Researcher: An arginine on a helix, near loops rich in aromatic side chains, marks this site on bacterial adenine phosphoribosyltransferase.

The target sequence is MDPRVDLIRSRIRDVADFPKPGILFRDITPLLSDGVAFRTAIDLLAEQARPLAPEVIVGIESRGFLFGAPLATALGIGFVPVRKPGKLPHATTREEYDLEYGTDAVEMHSDALSHGTRVLVVDDVIATGGTARATCKLVKRLGGEIVGAAFLIELTFLDGGAKLAPIPTIALVRY

The starting minibinder is GRLARLKRKEFRLLDLVVYMAMDIIDIAHWGGDDLDDEEKEEKIDYYYAMWTKAKAEYDKVKAQVEELENQ

In silico complex, binder last:
């Protein structure tokens, strides 16, 4: 086991019944507040992302910003946010996607990417991969090329990586 | 067959349960920007009602799958 992964995992706290009974919260704030562990997570993501040669990080609201922006800095490239509808000013492009009981959507600025820009999509957790897949579709519609997706946490029982295939998927901590 | 259809439904319901839980957590812990405390609680309650319904249906379908697998 990689001791860097052990350090990162040790800073993720399980909080039962938050905010409501039956919800398990995997609290990453101990990781964020520990400068050594947080830097270790970013450095490990950068190490694994560098062979993919991304030119831009696309980070998914809101916790994906916490990892995407530092990762972009570590790689020396730019950062573009993806948010829920109505949060970004100026002209946006929206991608809707279906849920079992309804729909959801993500947006990014219509002018955020040049054609052929190599994009790494980043979030804190991958579960089923729906939000990440929608983000990938949005990036492609704006002319970007998805070179990979990177996450702090993967919930492996939901097989979210398969939904993104054949896009390479990086995850530091697997549950 | 019937077992396969139930397993697909089980997976979709688990997907929804996890998805809703993550949304509820984001609102409660990371904030719904521009929302005051009352607006946050209203939104959490809305998603939690949906989560509760999905969880109950998931539990039923999981039990049906387990029963068939034991035959």
């Amino acid at each position: 086991m990689d001791p860097r992964v052990d350090l990162i995992r040790s800073r993720i706290r399980d909080v039962a019944d938050f905010p409501k009974p039956g919800i398990l919260f995997r609290d990453i704030t101990p990781l964020l507040s520990d400068g050594v562990a947080f830097r270790t997570a970013i450095d490990l993501l950068a190490e694994q992302a560098r062979p993919l040669a991304p030119e831009v990080i696309v980070g998914i609201e809101s916790r994906g910003f916490l990892f995407g922006a530092p990762l972009a800095t570590a790689l020396g490239i730019g950062f573009v946010p993806v948010r829920k509808p109505g949060k970004l000013p100026h002209a946006t492009t929206r991608e809707e996607y279906d849920l079992e009981y309804g729909t959801d959507a993500v947006e990014m600025h219509s002018d955020a990417l040049s054609h052929g820009t190599r994009v790494l999509v980043v979030d804190d957790v991958i579960a089923t991969g729906g939000t990440a897949r929608a983000t990938c579709k949005l990036v492609k519609r704006l002319g970007g090329e998805i070179v990979g997706a990177a996450f702090l946490i993967e919930l492996t029982f939901l097989d979210g990586g398969a939904k993104l295939a054949p896009i390479p998927t990086i995850a530091l901590v697997r549950y | 067959g019937r077992l396969a259809r139930l397993k697909r439904k089980e997976f979709r319901l688990l997907d929804l349960v996890v998805y809703m839980a993550m949304d509820i957590i984001d609102i409660a812990h990371w904030g719904g920007d521009d929302l005051d405390d009352e607006e946050k609680e209203e939104k959490i309650d809305y998603y939690y009602a949906m989560w509760t319904k999905a969880k109950a249906e998931y539990d039923k379908v999981k039990a049906q799958v387990e029963e068939l697998e034991n035959q």

Modeller: That arginine is the target's Arg63. The binder's first helix runs across the site, while its second meets the target loop from Lys20 to Ile23. Every structure here, and every gain, loss or tie in binding, is computed rather than measured.

Researcher: Would the p.Arg12Ile, p.Tyr48Glu mutant bind more weakly than the start, or more strongly?

Modeller: Far more weakly, by prediction. At the start, binder Arg12 forms a salt bridge with target Glu100, while binder Tyr48 rests on target Lys20 and Ile23 and hydrogen-bonds to the Pro21 backbone. The mutant has no reliable pose, so losing these contacts is only a plausible cause.

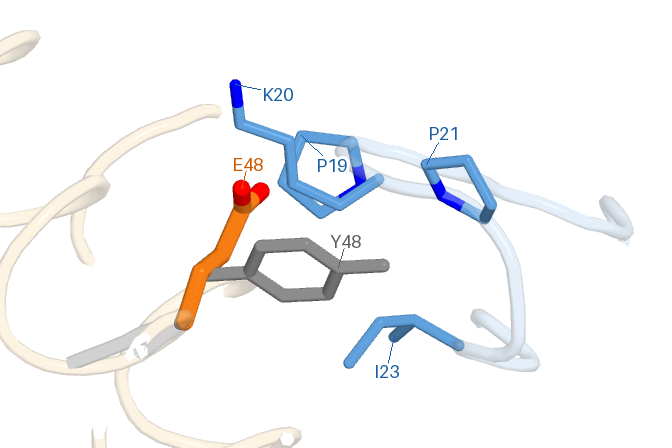
The p.Tyr48Glu edit, overlaid on the earlier pose, with the old side chain gray, the new one orange, and target Lys20, Pro21 and Ile23 blue. Dashes in these pictures mark polar contacts in a single prediction; the text counts only contacts that most of the models share.

Researcher: Would p.Arg12Met with p.Asp15Tyr hurt how the binder sticks?

Modeller: Yes, it's predicted to hurt. Methionine cannot form the salt bridge to target Glu100, and a bulky ring replaces the aspartate that hydrogen-bonds to target Thr128. Either could matter, and the new contacts are uncertain.

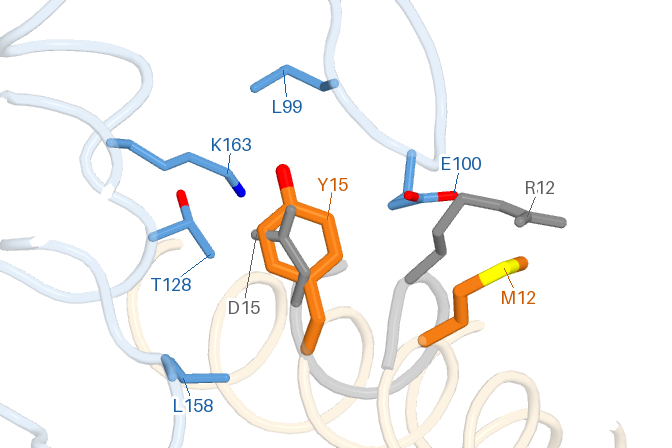
The p.Arg12Met and p.Asp15Tyr edits near target Glu100 and Thr128.

Researcher: Does p.Ile25Trp with p.Asp33Asn compromise binding?

Modeller: Yes, it is expected to. Binder Ile25 sits against target Ile23 and Phe25, where tryptophan may be too large. In the binder's loop, asparagine removes the charge that pairs with target Lys87. No dependable pose emerges to support either explanation.

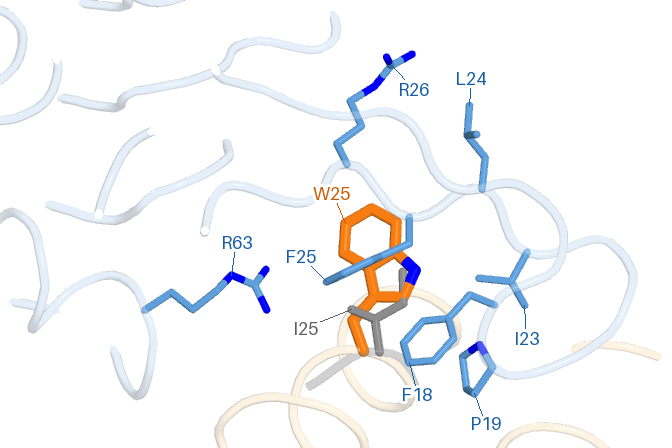
The p.Ile25Trp edit beside target Ile23 and Phe25.

Researcher: Could p.Leu14Val with p.Tyr19Leu give a tighter hold?

Modeller: No, the predicted hold stays similar. Binder Val14 still touches target Phe157 and Leu158. Position 19 trades hydrogen bonds to target Tyr97 and Asp104, and contact with Leu99, for packing against Tyr101 and Thr128. The start remains the working design.

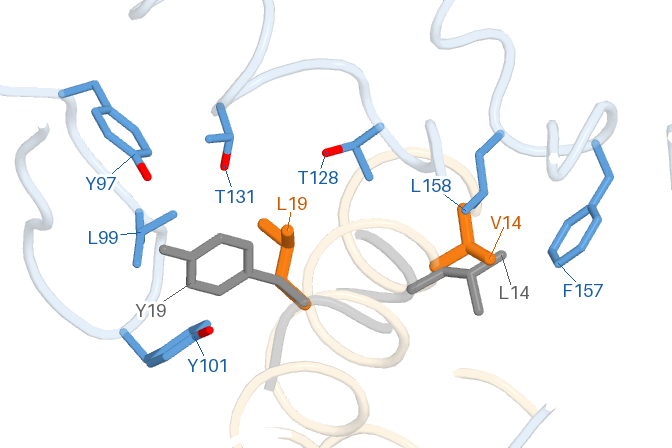
The p.Leu14Val and p.Tyr19Leu edits with target Tyr101, Thr128, Phe157 and Leu158.

Researcher: Would p.Tyr48Asn alone make binding weaker or stronger?

Modeller: Weaker, the prediction says, and the mutant cannot be placed with confidence. Asparagine can hydrogen-bond, but probably lacks the reach and broad face that tyrosine offers target Lys20, Pro21 and Ile23.

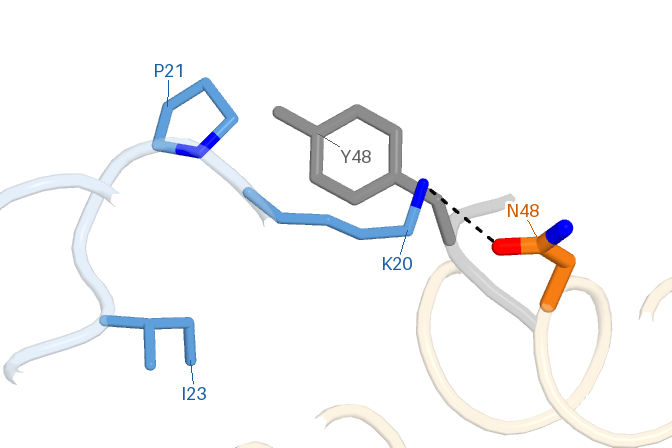
The p.Tyr48Asn edit beside target Lys20, Pro21 and Ile23.

Researcher: Would p.Trp30Glu hurt the binder's grip?

Modeller: No, it's predicted to help. Near the end of the first helix, tryptophan lies against target Ile28, Thr29, Leu32, Arg63 and Leu66. Glutamate instead forms a salt bridge with target Arg63 and a hydrogen bond to Ser62, which may repay the lost packing. This becomes the working design.

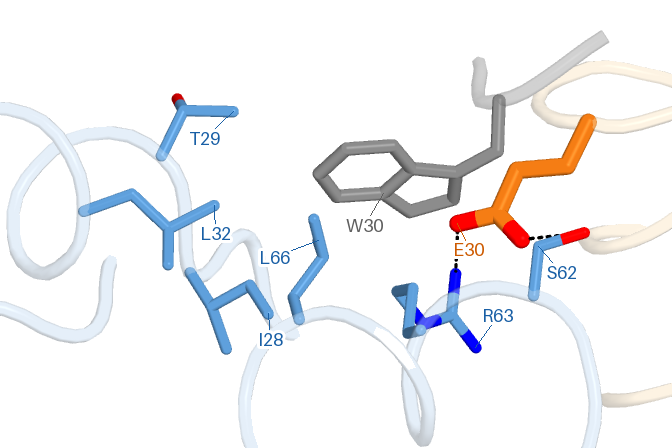
The p.Trp30Glu edit among target Ile28, Ser62, Arg63 and Leu66.

Researcher: Does p.Asp15Lys with p.Met20Leu compromise binding relative to that design?

Modeller: No, it's a computed improvement, and both edits carry forward. Position 15 stays against target Thr128 but gives up a salt bridge that the aspartate now makes with Lys163. Leucine meets target Tyr101 as methionine does. These contacts don't explain the gain, and neither edit can be credited alone.

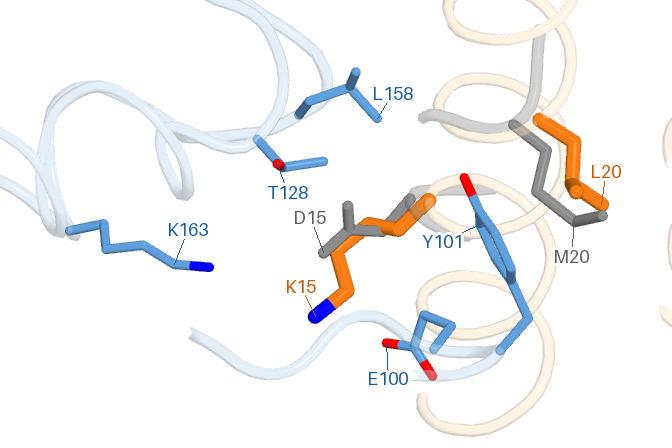
The p.Asp15Lys and p.Met20Leu edits near target Tyr101, Thr128 and Lys163.

Researcher: Could p.Asp26Gln tighten the hold?

Modeller: No, the modelled hold is similar, and the edit is left out. Binder Asp26 pairs with target Arg63, whereas glutamine only grazes target Lys84. The bridge may be dispensable because binder Glu30 also engages that arginine.

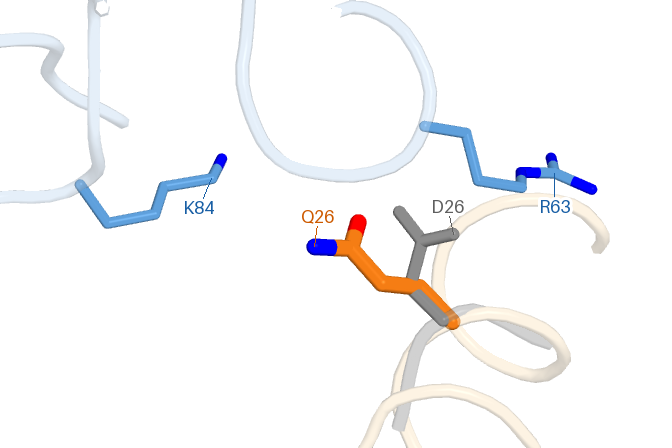
The p.Asp26Gln edit with target Arg63 and Lys84.

Researcher: Would the p.Tyr19Lys, p.Ile25Met mutant bind more weakly or more strongly?

Modeller: Probably neither; it's predicted to be roughly equal. Lysine keeps the tyrosine's contacts with target Leu99 and Tyr101, though not Thr128. Methionine, nonpolar like isoleucine, still covers target Ile23 and Phe25. Neither edit is kept.

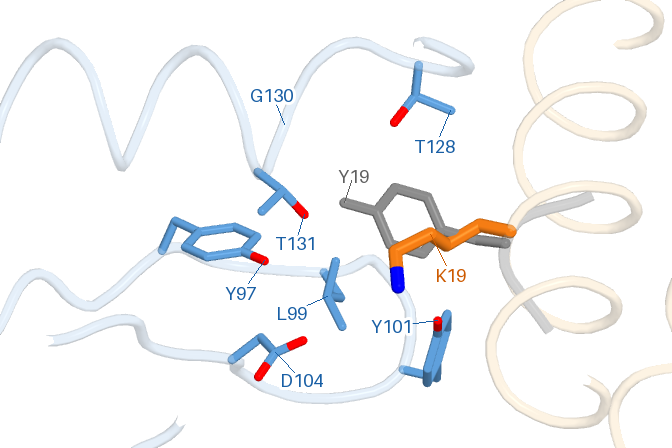
The p.Tyr19Lys edit near target Leu99, Tyr101 and Thr128.

Researcher: Would p.Ala21Leu with p.Glu30Asp hurt binding?

Modeller: Yes, it's predicted to hurt badly. The shorter aspartate keeps the bridge to target Arg63, but loses the packing against it and the hydrogen bond to Ser62. Leucine touches target Ile23 as alanine does, while binder Ile25 loses that contact. Short reach and crowding could both contribute.

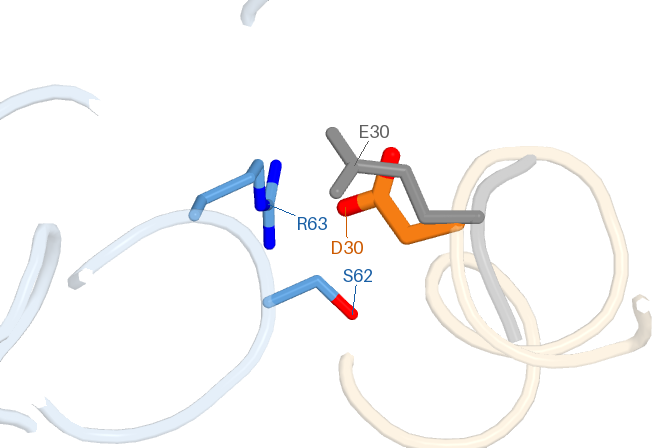
The p.Glu30Asp edit beside target Ser62 and Arg63.

Researcher: Does p.Ala21Tyr compromise binding?

Modeller: Yes, by prediction it does. Tyrosine keeps contact with target Ile23, reaches Leu24 and hydrogen-bonds to its backbone. But contacts shift elsewhere: binder Ile25 leaves target Ile23, and binder Lys15 leaves target Thr128. Together with the leucine mutant, this suggests that bulk at position 21 unsettles the helix's fit.

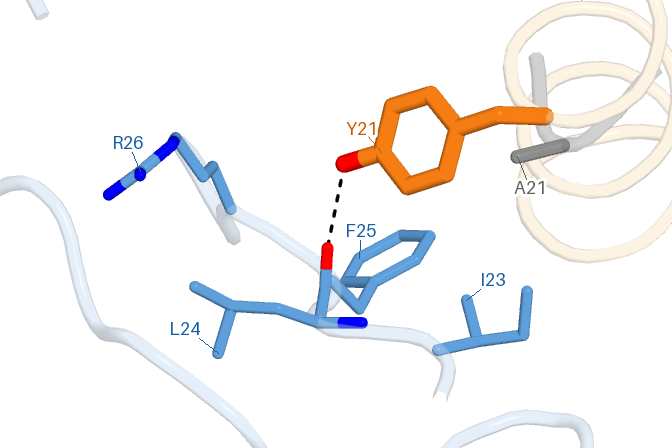
The p.Ala21Tyr edit beside target Ile23 and Leu24.

Researcher: Could p.Tyr19Ser with p.Ile25Thr give a tighter hold?

Modeller: Yes, a tighter hold is predicted, and both join the working design. Serine touches target Glu100 in place of Leu99, Tyr101 and Thr128. Threonine keeps target Phe25 and releases Ile23. Binder Lys15 also reaches target Glu100, and binder Glu41 pairs with target Lys20. Smaller side chains may let the binder settle better, though their separate effects are unknown.

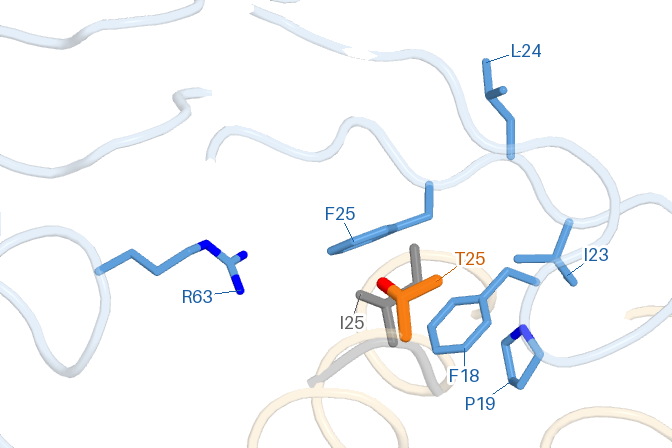
The p.Ile25Thr edit near target Ile23 and Phe25.

Researcher: Would the reversal p.Glu30Trp now weaken binding or strengthen it?

Modeller: Probably neither; the two are computed to be about equal. Tryptophan exchanges the polar bonds to target Ser62 and Arg63 for packing against Ile28, Thr29, Arg63 and Leu66. Glutamate stays, but its earlier advantage seems to depend on the rest of the binder.

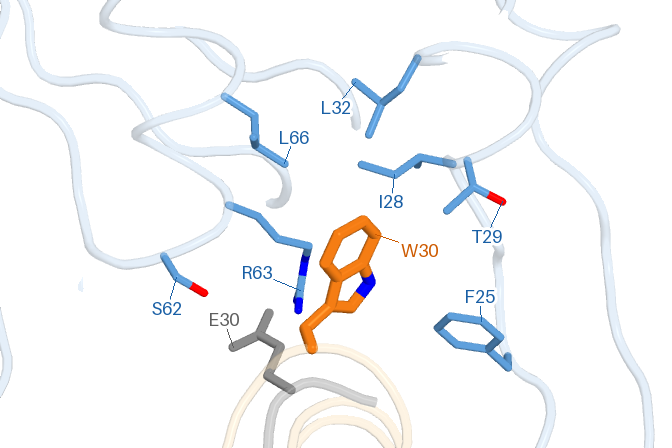
The p.Glu30Trp edit among target Ile28, Thr29, Arg63 and Leu66.

Researcher: Would p.Leu14Phe hurt how the binder sticks?

Modeller: Yes, it's expected to hurt. Both side chains meet target Phe157 and Leu158, so the contacts give no clear reason. Since valine is tolerated in an earlier pair, this patch may suit an aliphatic side chain better than a rigid ring.

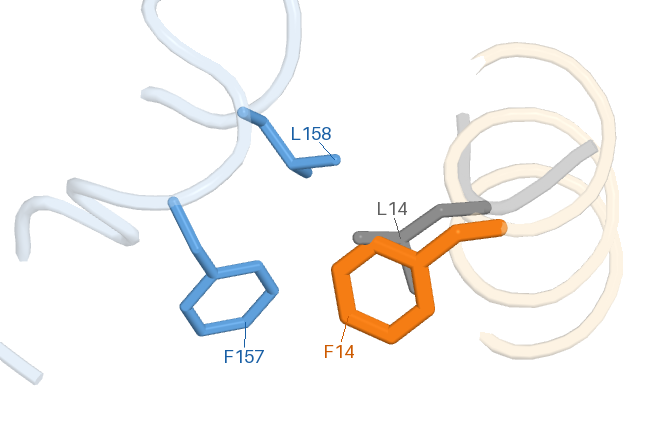
The p.Leu14Phe edit against target Phe157 and Leu158.

Researcher: Does p.Lys15Ile with p.Thr25Gln compromise binding?

Modeller: Yes, predicted binding falls. Isoleucine keeps target Thr128 but loses Glu100, removing a positive charge from beside an acid. Glutamine keeps target Phe25 and adds Ile23 and a hydrogen bond to the Leu24 backbone. Those additions apparently don't compensate, and either edit could be responsible.

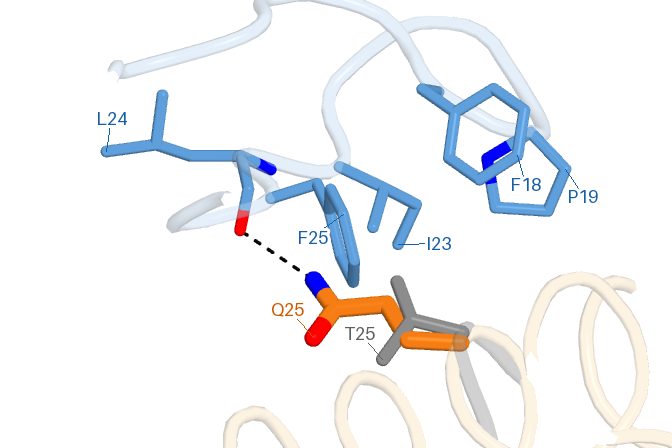
The p.Thr25Gln edit beside target Ile23, Leu24 and Phe25.

Researcher: Could p.His29Thr make the hold tighter?

Modeller: Yes, tighter in the model, and the edit is kept. Histidine touches target Phe25 in the working design, while threonine touches both Phe18 and Phe25. Its compact shape may fit those rings better, even though binder Asp26 loses its bridge to target Arg63 and binder Glu30 its hydrogen bond to target Ser62.

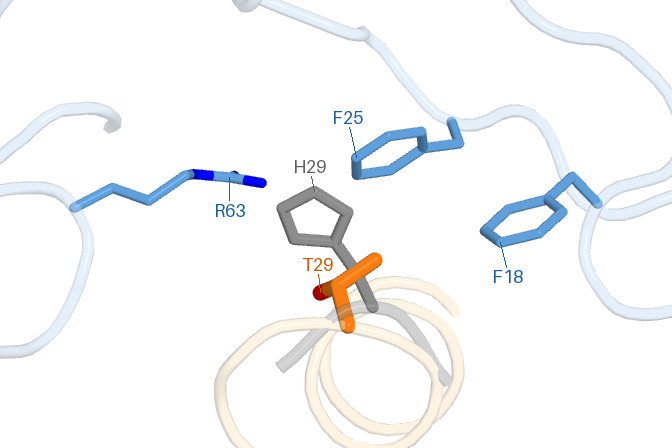
The p.His29Thr edit with target Phe18, Phe25 and Arg63.

Researcher: Would the p.Leu16Tyr mutant bind more weakly than that design, or more strongly?

Modeller: Roughly equally, by prediction. Either side chain lies against target Glu100 and Tyr101, and the ring finds no new partner. Leucine stays.

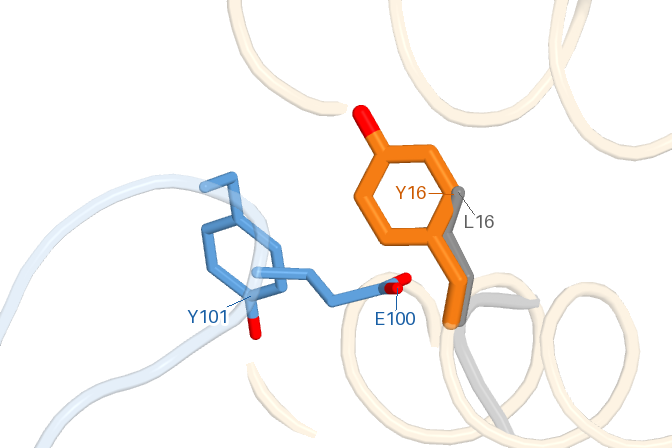
The p.Leu16Tyr edit beside target Glu100 and Tyr101.

Researcher: Would p.Phe11Tyr hurt binding?

Modeller: No, no real effect is predicted. Phenylalanine leans on target Leu158, whereas tyrosine hydrogen-bonds to that residue's backbone and to target Asp159. Those bonds may merely replace bonds to water. Phenylalanine stays.

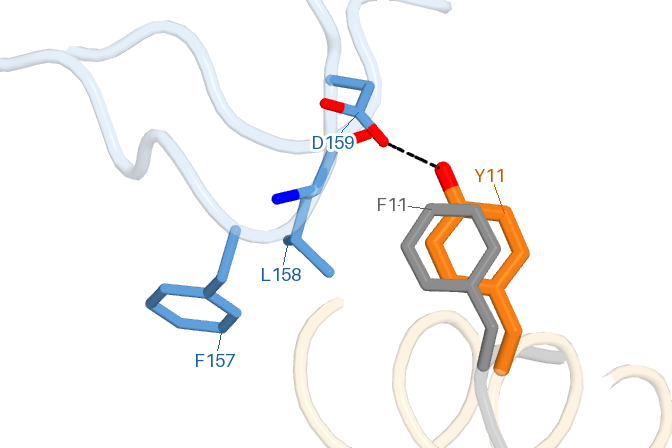
The p.Phe11Tyr edit near target Leu158 and Asp159.

Researcher: Which design comes out best overall?

Modeller: The one carrying p.Asp15Lys, p.Tyr19Ser, p.Met20Leu, p.Ile25Thr, p.His29Thr and p.Trp30Glu. It is predicted to bind far better than the start, with a confidently modelled interface.

Its sequence is GRLARLKRKEFRLLKLVVSLAMDITDIATEGGDDLDDEEKEEKIDYYYAMWTKAKAEYDKVKAQVEELENQ

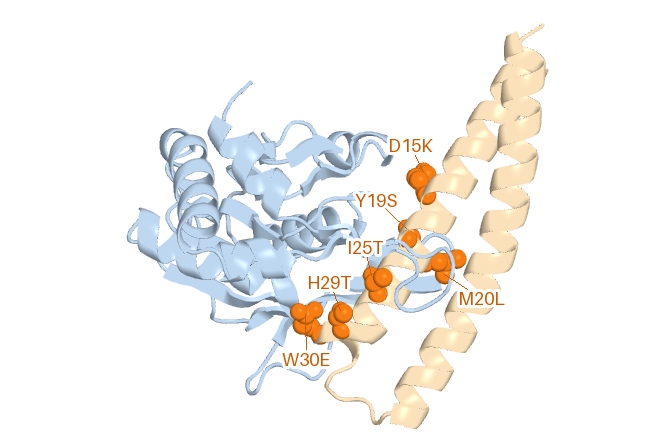
The final complex, with the target pale blue, the binder pale orange and the side chains that differ from the start as orange spheres.

Researcher: What does this target want from a binder?

Modeller: The predictions favor compact side chains facing the target's Phe18, Ile23 and Phe25: alanine at binder position 21 and threonine at 25 and 29. They also favor keeping binder Tyr48 against that same loop, and an aliphatic residue at 14 against target Phe157 and Leu158.

Near target Arg63, binder position 30 suits glutamate, though tryptophan matches it in one setting. Around target Glu100 and Tyr101, the favored binder has Lys15, Ser19 and Leu20, but these, like Thr25, are supported only by paired edits. Binder positions 11, 16, 19 and 26 tolerate some change.

The predictions argue against bulk at 21, phenylalanine at 14 and replacing Tyr48 with a shorter polar residue. Less certainly, because those edits come in pairs, they disfavor removing Arg12, shortening Glu30, and placing tryptophan or glutamine at 25.